# Shaping a nanobody interface with KhpA

The target is the RNA-binding protein KhpA.

Target sequence: MSRYFDTVNFLVENLVEDKSSFHLESNEKGKSIFIKIIVDETNMGKLIGKNGRIITSIRTLISSIAKKENKIVKIEIKKAG

Starting nanobody, numbered sequentially along the chain: QVQLQESGGGLVQAGGSLRLSCAASGNLFDFFTHGWYRQAPGKEREFVAGIDWDDDTNYADSVKGRFTISRDNAKNTVYLQMNSLKPEDTAVYYCAVSLSYSLEDEGDVDYWGQGTQVTVSS

Predicted complex (target, then binder):
């Protein structure tokens, strides 16, 4: 798995109540890497954070890492089910 | 909860311009992908334009070069500037938002507006 996938996975598993409440899917197209965080509804708020501050911070951090490697990473959230 | 309110629709002559607005309520504006769909009478609803949280934009081929999507985070508002309007642009225009990076798949739309009518006369 990519460094970006592993980093997002680590952050999310420490934000939600337990590891079984989410999973990640990813795919790569050229320079772009798409990471989908699939999470149950009860943990979605923890991942988003107040005023979206948590998800925005995750996206900003990953984008900074990706720029060093000339990659673009898009991180999206989807409700499980 | 996100509530979406469209405005700016109306009647315009071919070759004219209109600017649609979509005001979003709530504290969640900055991390959704925002966009527009349209539905002409007797046709399927189709994607028009989208703008994601990084301000990356995407357009349907039929409107590319004529329509411009933008957003104003301070006002929680998304705009669709429609130039060089044609009769075939006549439709109900719907504001749409998604937690996905793209709105091209209608199934990924999380919230819809109520729609605003745009009519382009020849």
């Amino acid at each position: 798995m990519s460094r970006y996938f592993d980093t997002v996975n680590f952050l999310v598993e420490n934000l939600v109540e337990d590891k079984s409440s989410f999973h990640l899917e990813s795919n790569e197209k050229g320079k772009s890497i798409f990471i989908k965080i699939i999470v149950d509804e009860t943990n979605m708020g923890k991942l988003i954070g107040k005023n979206g501050r948590i998800i925005t911070s995750i996206r900003t951090l990953i984008s900074s890492i990706a720029k060093k490697e000339n990659k673009i990473v898009k991180i999206e959230i989807k409700k499980a089910g | 909860q996100v509530q979406l309110q469209e405005s700016g629709g109306g009647l315009v002559q071919a070759g004219g311009s209109l600017r649609l607005s979509c005001a979003a309520s709530g504290n969640l504006f900055d991390f959704f992908t925002h966009g527009w769909y349209r539905q002409a009478p007797g046709k399927e609803r189709e994607f028009v334009a989208g703008i994601d949280w990084d301000d990356d934009t995407n357009y349907a081929d039929s409107v590319k070069g004529r329509f411009t999507i933008s957003r104003d985070n301070a006002k929680n508002t998304v705009y669709l500037q429609m130039n060089s309007l044609k009769p075939e642009d006549t439709a109900v225009y719907y504001c749409a938002v998604s937690l996905s990076y793209s709105l091209e798949d209608e199934g990924d739309v999380d919230y819809w507006g109520q729609g605003t009518q745009v009519t382009v006369s020849s």

Every structure and effect on binding described here is a computational prediction, not a measurement.

## The edges of the interface

The first variant is D30I/D55G, which replaces aspartates in the binder's CDR1 and CDR2 loops, neither in steady contact with KhpA. Predicted binding is reduced, and the starting design remains the current lead. The variant cannot be placed reliably on the target, so its contacts offer no explanation.

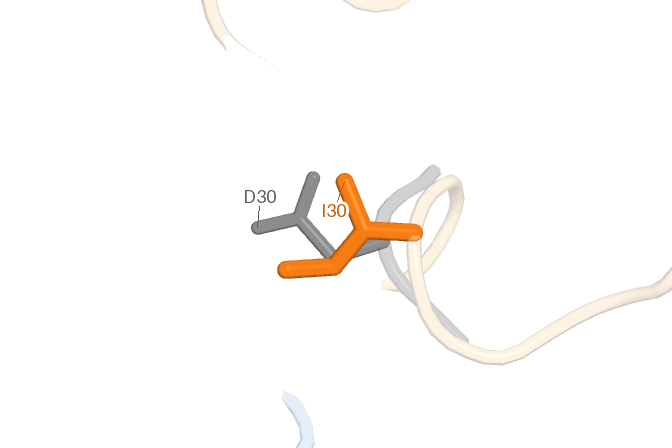
D30I is shown with the old side chain gray and the new one orange; target residues, blue in other close-ups, are too distant to draw. Dashes in these pictures mark polar contacts in a single prediction; some don't hold up in repeat predictions, and the text doesn't count them.

In N58Y/S100F/D110T, only S100 in CDR3 starts with a steady partner, hydrogen bonding to target E76. The predicted effect is negative. No dependable binding geometry emerges, and although phenylalanine cannot make serine's hydrogen bond, any of the substitutions could be responsible.

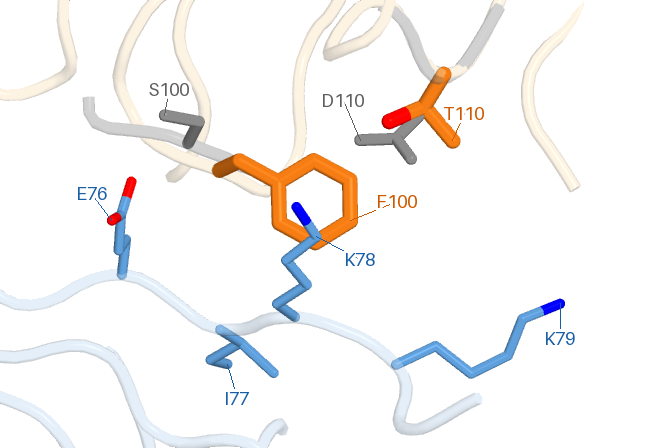
S100F and D110T are overlaid on the earlier design's pose, near target E76, I77, K78 and K79.

## The target helices and K74

F31I changes a CDR1 residue that rests against target I48, G52 and I55, while its backbone hydrogen bonds to target R59. Predicted binding is greatly improved, and this variant becomes the current lead. I31 keeps all those contacts, and binder L28 now lies against target N51. The smaller side chain probably fits this nonpolar, largely helical patch better than an aromatic ring, letting the loop settle.

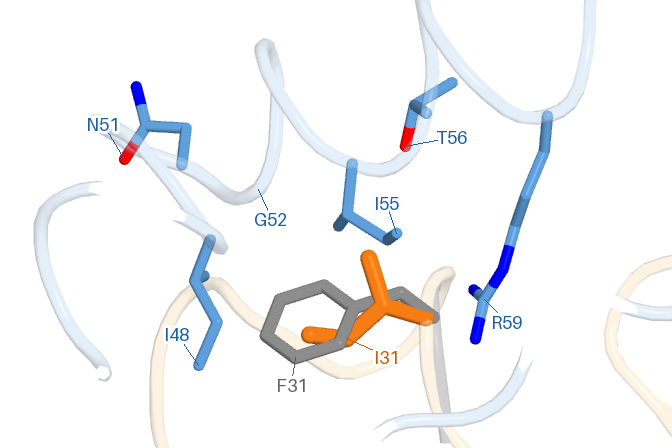
F31I is shown among target I48, N51, G52, I55, T56 and R59.

D52Y replaces a CDR2 aspartate that forms a salt bridge with target K74. The predicted effect is strongly negative, and the nanobody's placement becomes uncertain. Tyrosine is neutral and much larger, so lost charge pairing, crowding or both are likely causes.

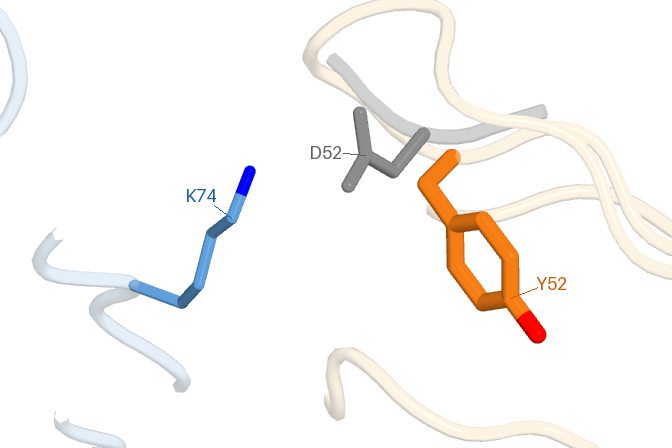
D52Y is shown beside target K74.

## The CDR1 and CDR3 contact surfaces

I31V/S100Y/Y101M alters I31 on the helical patch, S100 at target E76, and Y101, which lies against target F34, K74 and E76 with a backbone hydrogen bond to E76. Predicted binding is sharply reduced.

V31 and M101 keep their backbone bonds, but V31 loses target I48 and G52, and M101 stops packing against E76. Y100 leans on target K78. Elsewhere, binder L28, L99 and D108 lose their respective contacts with target N51, I77 and K78. Both loops seem to fit less closely, though no single substitution can be blamed.

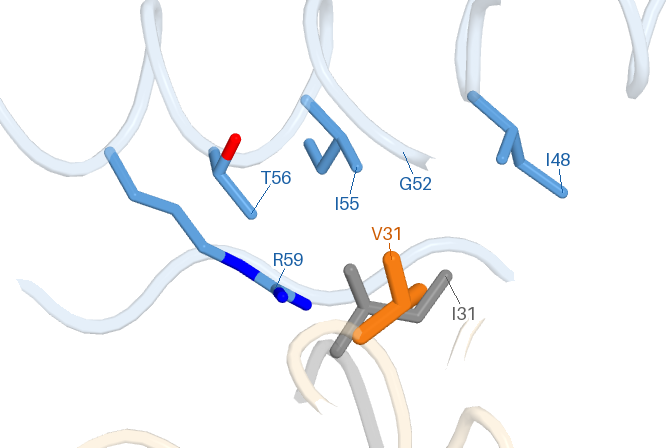
I31V is shown with target I48, G52, I55, T56 and R59.

D30I, now alone, replaces a CDR1 aspartate with no steady partner. Predicted binding is essentially unchanged, so the current lead keeps D30. The isoleucine only grazes target N51 and T56, probably burying too little surface to matter.

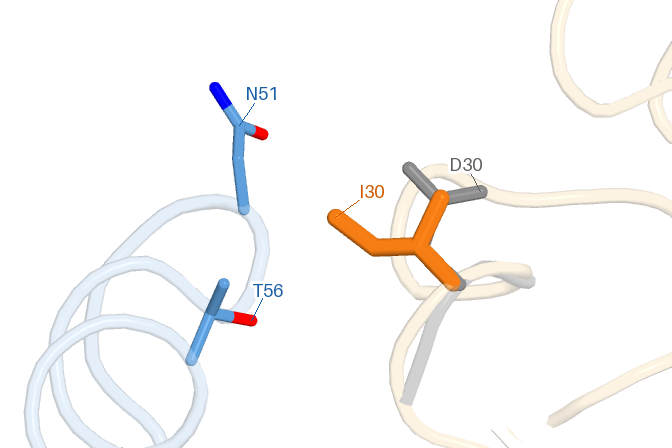
D30I is shown near target N51 and T56.

N27T/I31F/D56S returns phenylalanine to the helical patch and replaces N27, which hydrogen bonds to target N51, and D56, which pairs with target K74. The predicted effect is strongly negative, with no reliable model of the complex. Undoing F31I plausibly contributes, and removing a charge beside K74 may add to the cost.

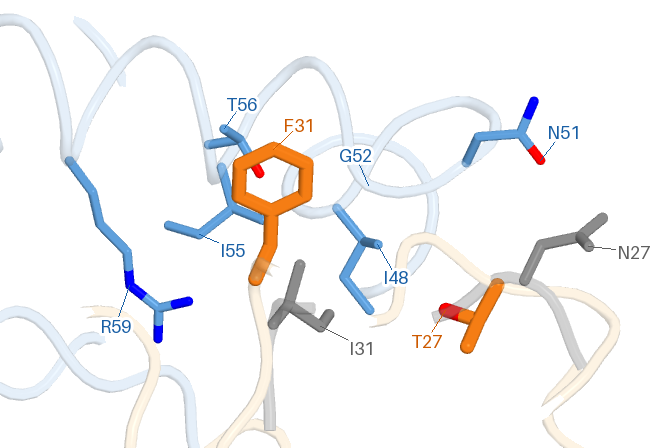
I31F and N27T are shown with target I48, N51, G52, I55 and R59.

Y101K/D108Y changes the CDR3 tyrosine lying across target F34, K74 and E76, and the aspartate salt-bridged to target K78. Here predicted binding is greatly reduced. The new contacts cannot be assigned with confidence, but adding a positive charge and removing a negative one probably suits this lysine-rich surface poorly.

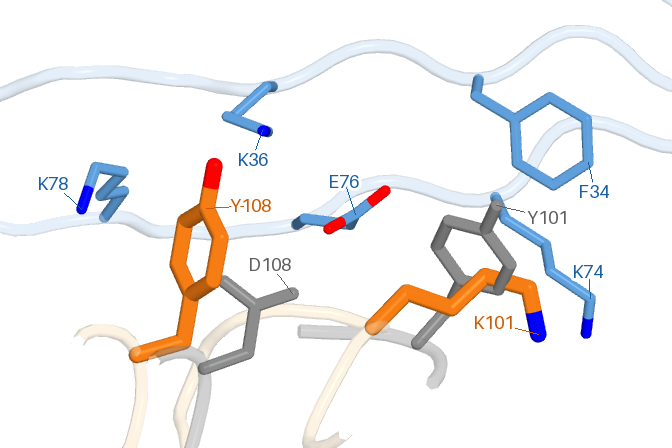
Y101K and D108Y are shown with target F34, K36, K74, E76 and K78.

I31V/S100N revisits the isoleucine on the helical patch and the serine bonded to target E76. The result is a large negative predicted effect. V31 retains target G52, I55 and the backbone bond to R59 but loses I48, while N100 touches target E76 without a hydrogen bond. Valine misses I48 in both variants containing it, suggesting that it is too short, although neither tests it alone.

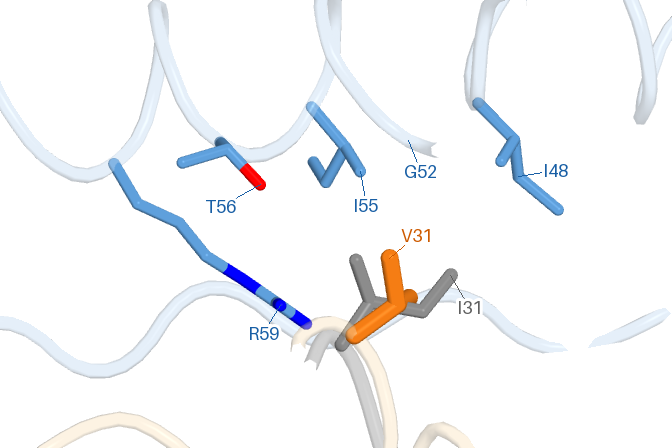
I31V is shown against target I48, G52, I55, T56 and R59.

## Around target N51 and the strands

L28A/D56G shortens the leucine resting on target N51 and removes a side chain paired with target K74. Predicted binding is much reduced. A28 still touches N51, but G56 has no steady partner, binder D52 and D54 also lose K74, and binder W53 leaves target I75. The missing charge and glycine's flexibility may unsettle CDR2 as a whole, though L28A could contribute.

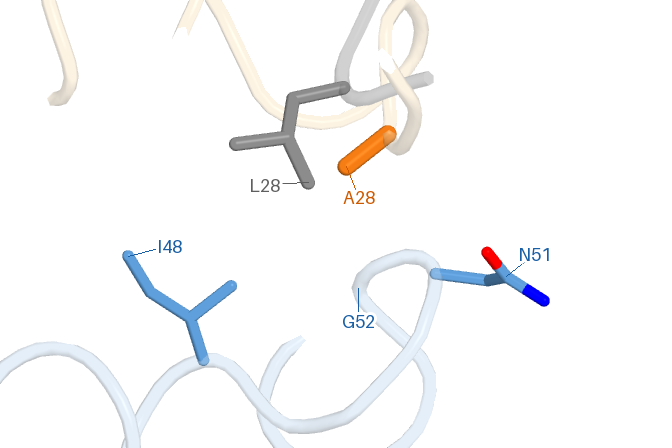
L28A is shown near target I48, N51 and G52.

G107S adds a small side chain to a CDR3 residue that just brushes target K78. This leaves predicted binding about the same, and the substitution is not kept. Serine's contact with K78 is equally marginal, which likely explains why little changes.

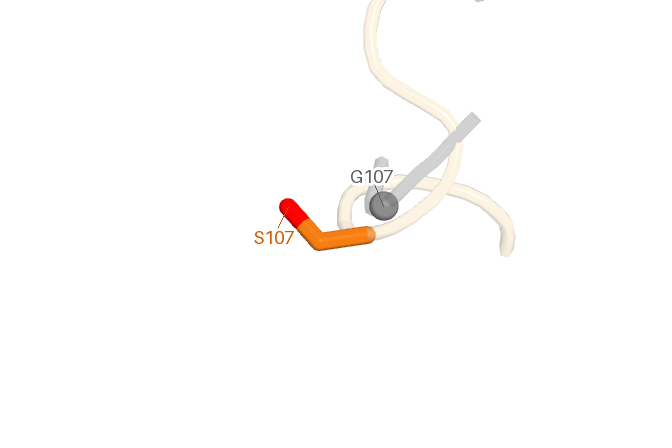
G107S is shown with no target residue near enough to draw.

L99F replaces a CDR3 leucine that packs against target I77 and shares a backbone-to-backbone hydrogen bond with it. The predicted effect is roughly neutral, and the current lead retains L99. Phenylalanine trades those interactions for packing against target M44 and I48, so the new hydrophobic contacts may offset the loss.

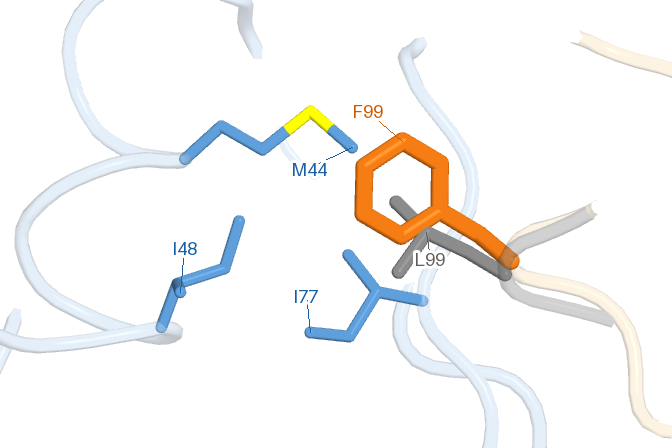
L99F is shown with target M44, I48 and I77.

N27D/D52E/S100R alters the residues hydrogen bonded to target N51 and E76, along with an aspartate paired with target K74. Predicted binding is heavily reduced, and no trustworthy arrangement of the complex results. Glutamate keeps the charge but may reach too far, and arginine may be repelled by nearby target lysines. These possibilities cannot be separated from the effect of N27D.

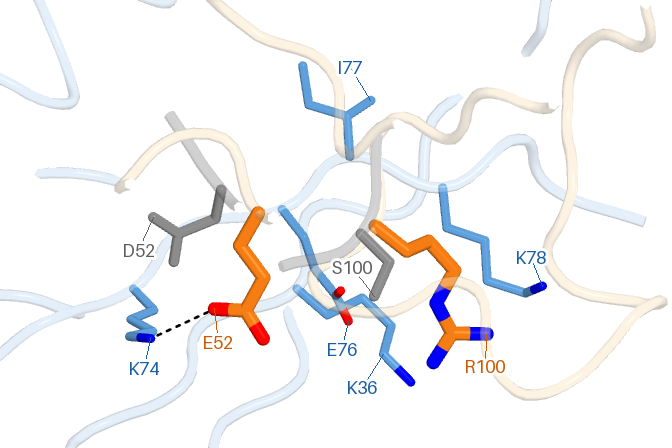
S100R and D52E are shown with target K36, K74, E76, I77 and K78.

## CDR3 along target E76 and I77

F32Y/D55G/S100L changes two residues without steady target contacts, plus the serine bonded to target E76. The predicted effect is positive, and all three substitutions enter the current lead.

Y32 and G55 still lack steady partners, while L100 lies against target K36 and E76. Charged side chains have nonpolar stems, and covering them may repay the lost hydrogen bond. That is tentative, since Y32 or G55 could help indirectly through loop shape.

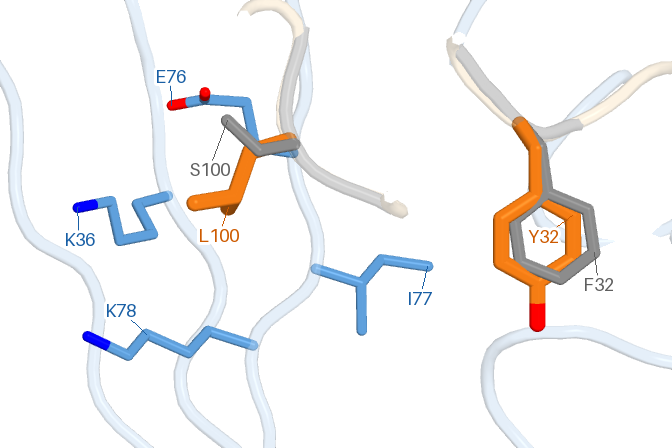
S100L and F32Y are shown with target K36, E76, I77 and K78.

N27S/Y101V replaces the asparagine that touches and hydrogen bonds to target N51, and the tyrosine spanning target F34, K74 and E76. Predicted binding is improved, making this the current lead. Both new residues preserve their predecessors' contacts, including the backbone bond to E76. Smaller side chains may make these contacts more easily, but the contacts themselves do not explain the gain or show which substitution provides it.

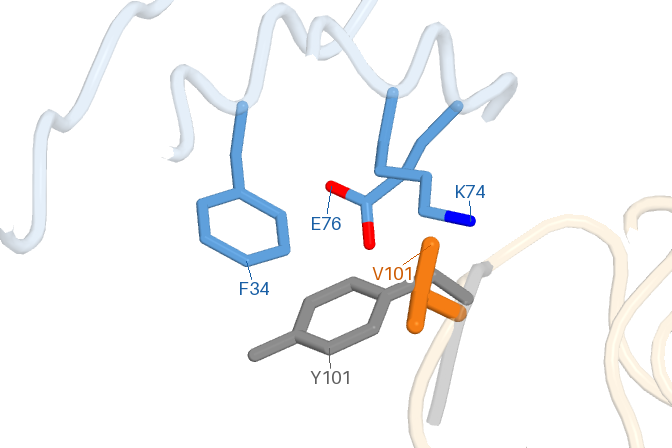
Y101V is shown with target F34, K74 and E76.

L99I swaps the leucine that packs and backbone bonds with target I77 for its isomer. The predicted effect is strongly negative, so L99 stays. I99 touches target M44 instead of I77, and binder W53, L100 and D108 lose their respective contacts with target I75, K36 and K78. Since L99F also leaves I77 without a penalty, these wider losses are the likelier cause. Isoleucine branches next to the backbone and may shift the loop.

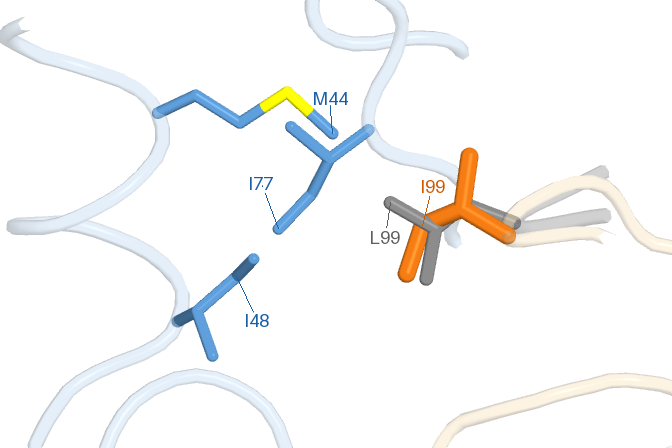
L99I is shown with target M44, I48 and I77.

## The whole interface

The best design overall carries N27S/F31I/F32Y/D55G/S100L/Y101V. Its predicted binding is greatly improved over the start, and its interface is modelled with confidence.

Final sequence: QVQLQESGGGLVQAGGSLRLSCAASGSLFDIYTHGWYRQAPGKEREFVAGIDWDGDTNYADSVKGRFTISRDNAKNTVYLQMNSLKPEDTAVYYCAVSLLVSLEDEGDVDYWGQGTQVTVSS

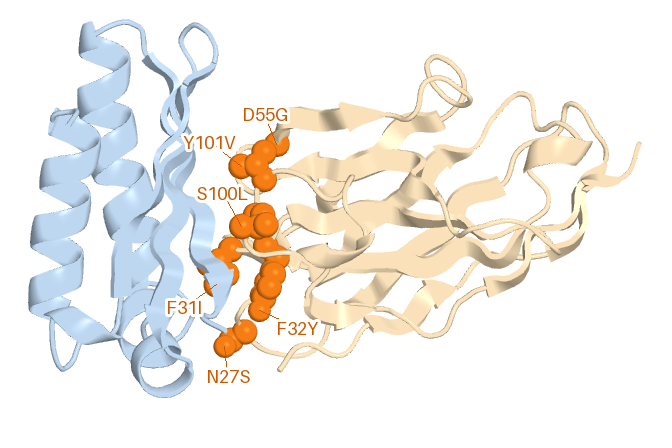
The final complex is shown with the target pale blue, the binder pale orange and side chains that differ from the start as orange spheres.

Against target I48, G52 and I55, the predictions favor a medium-sized aliphatic side chain at binder position 31. Isoleucine clearly outperforms phenylalanine, while valine appears too small. Nearby, binder S27 and L28 supply a hydrogen bond and packing at target N51.

On the strands, the predictions favor acidic partners for the target's lysines: binder D52, D54 and D56 around K74, and binder D108 at K78. Nonpolar packing accompanies them, with binder W53 against target R59, I75 and E76, and binder L99 against target I77. Leucine at binder position 100 and valine at 101 also fit, although each is supported only in combination with other substitutions.

The predictions argue against removing the lysine-facing aspartates, adding positive charge near those lysines, or placing isoleucine at binder position 99, where phenylalanine is tolerated. Glancing contacts, such as those of D30I and G107S, bring no clear predicted gain.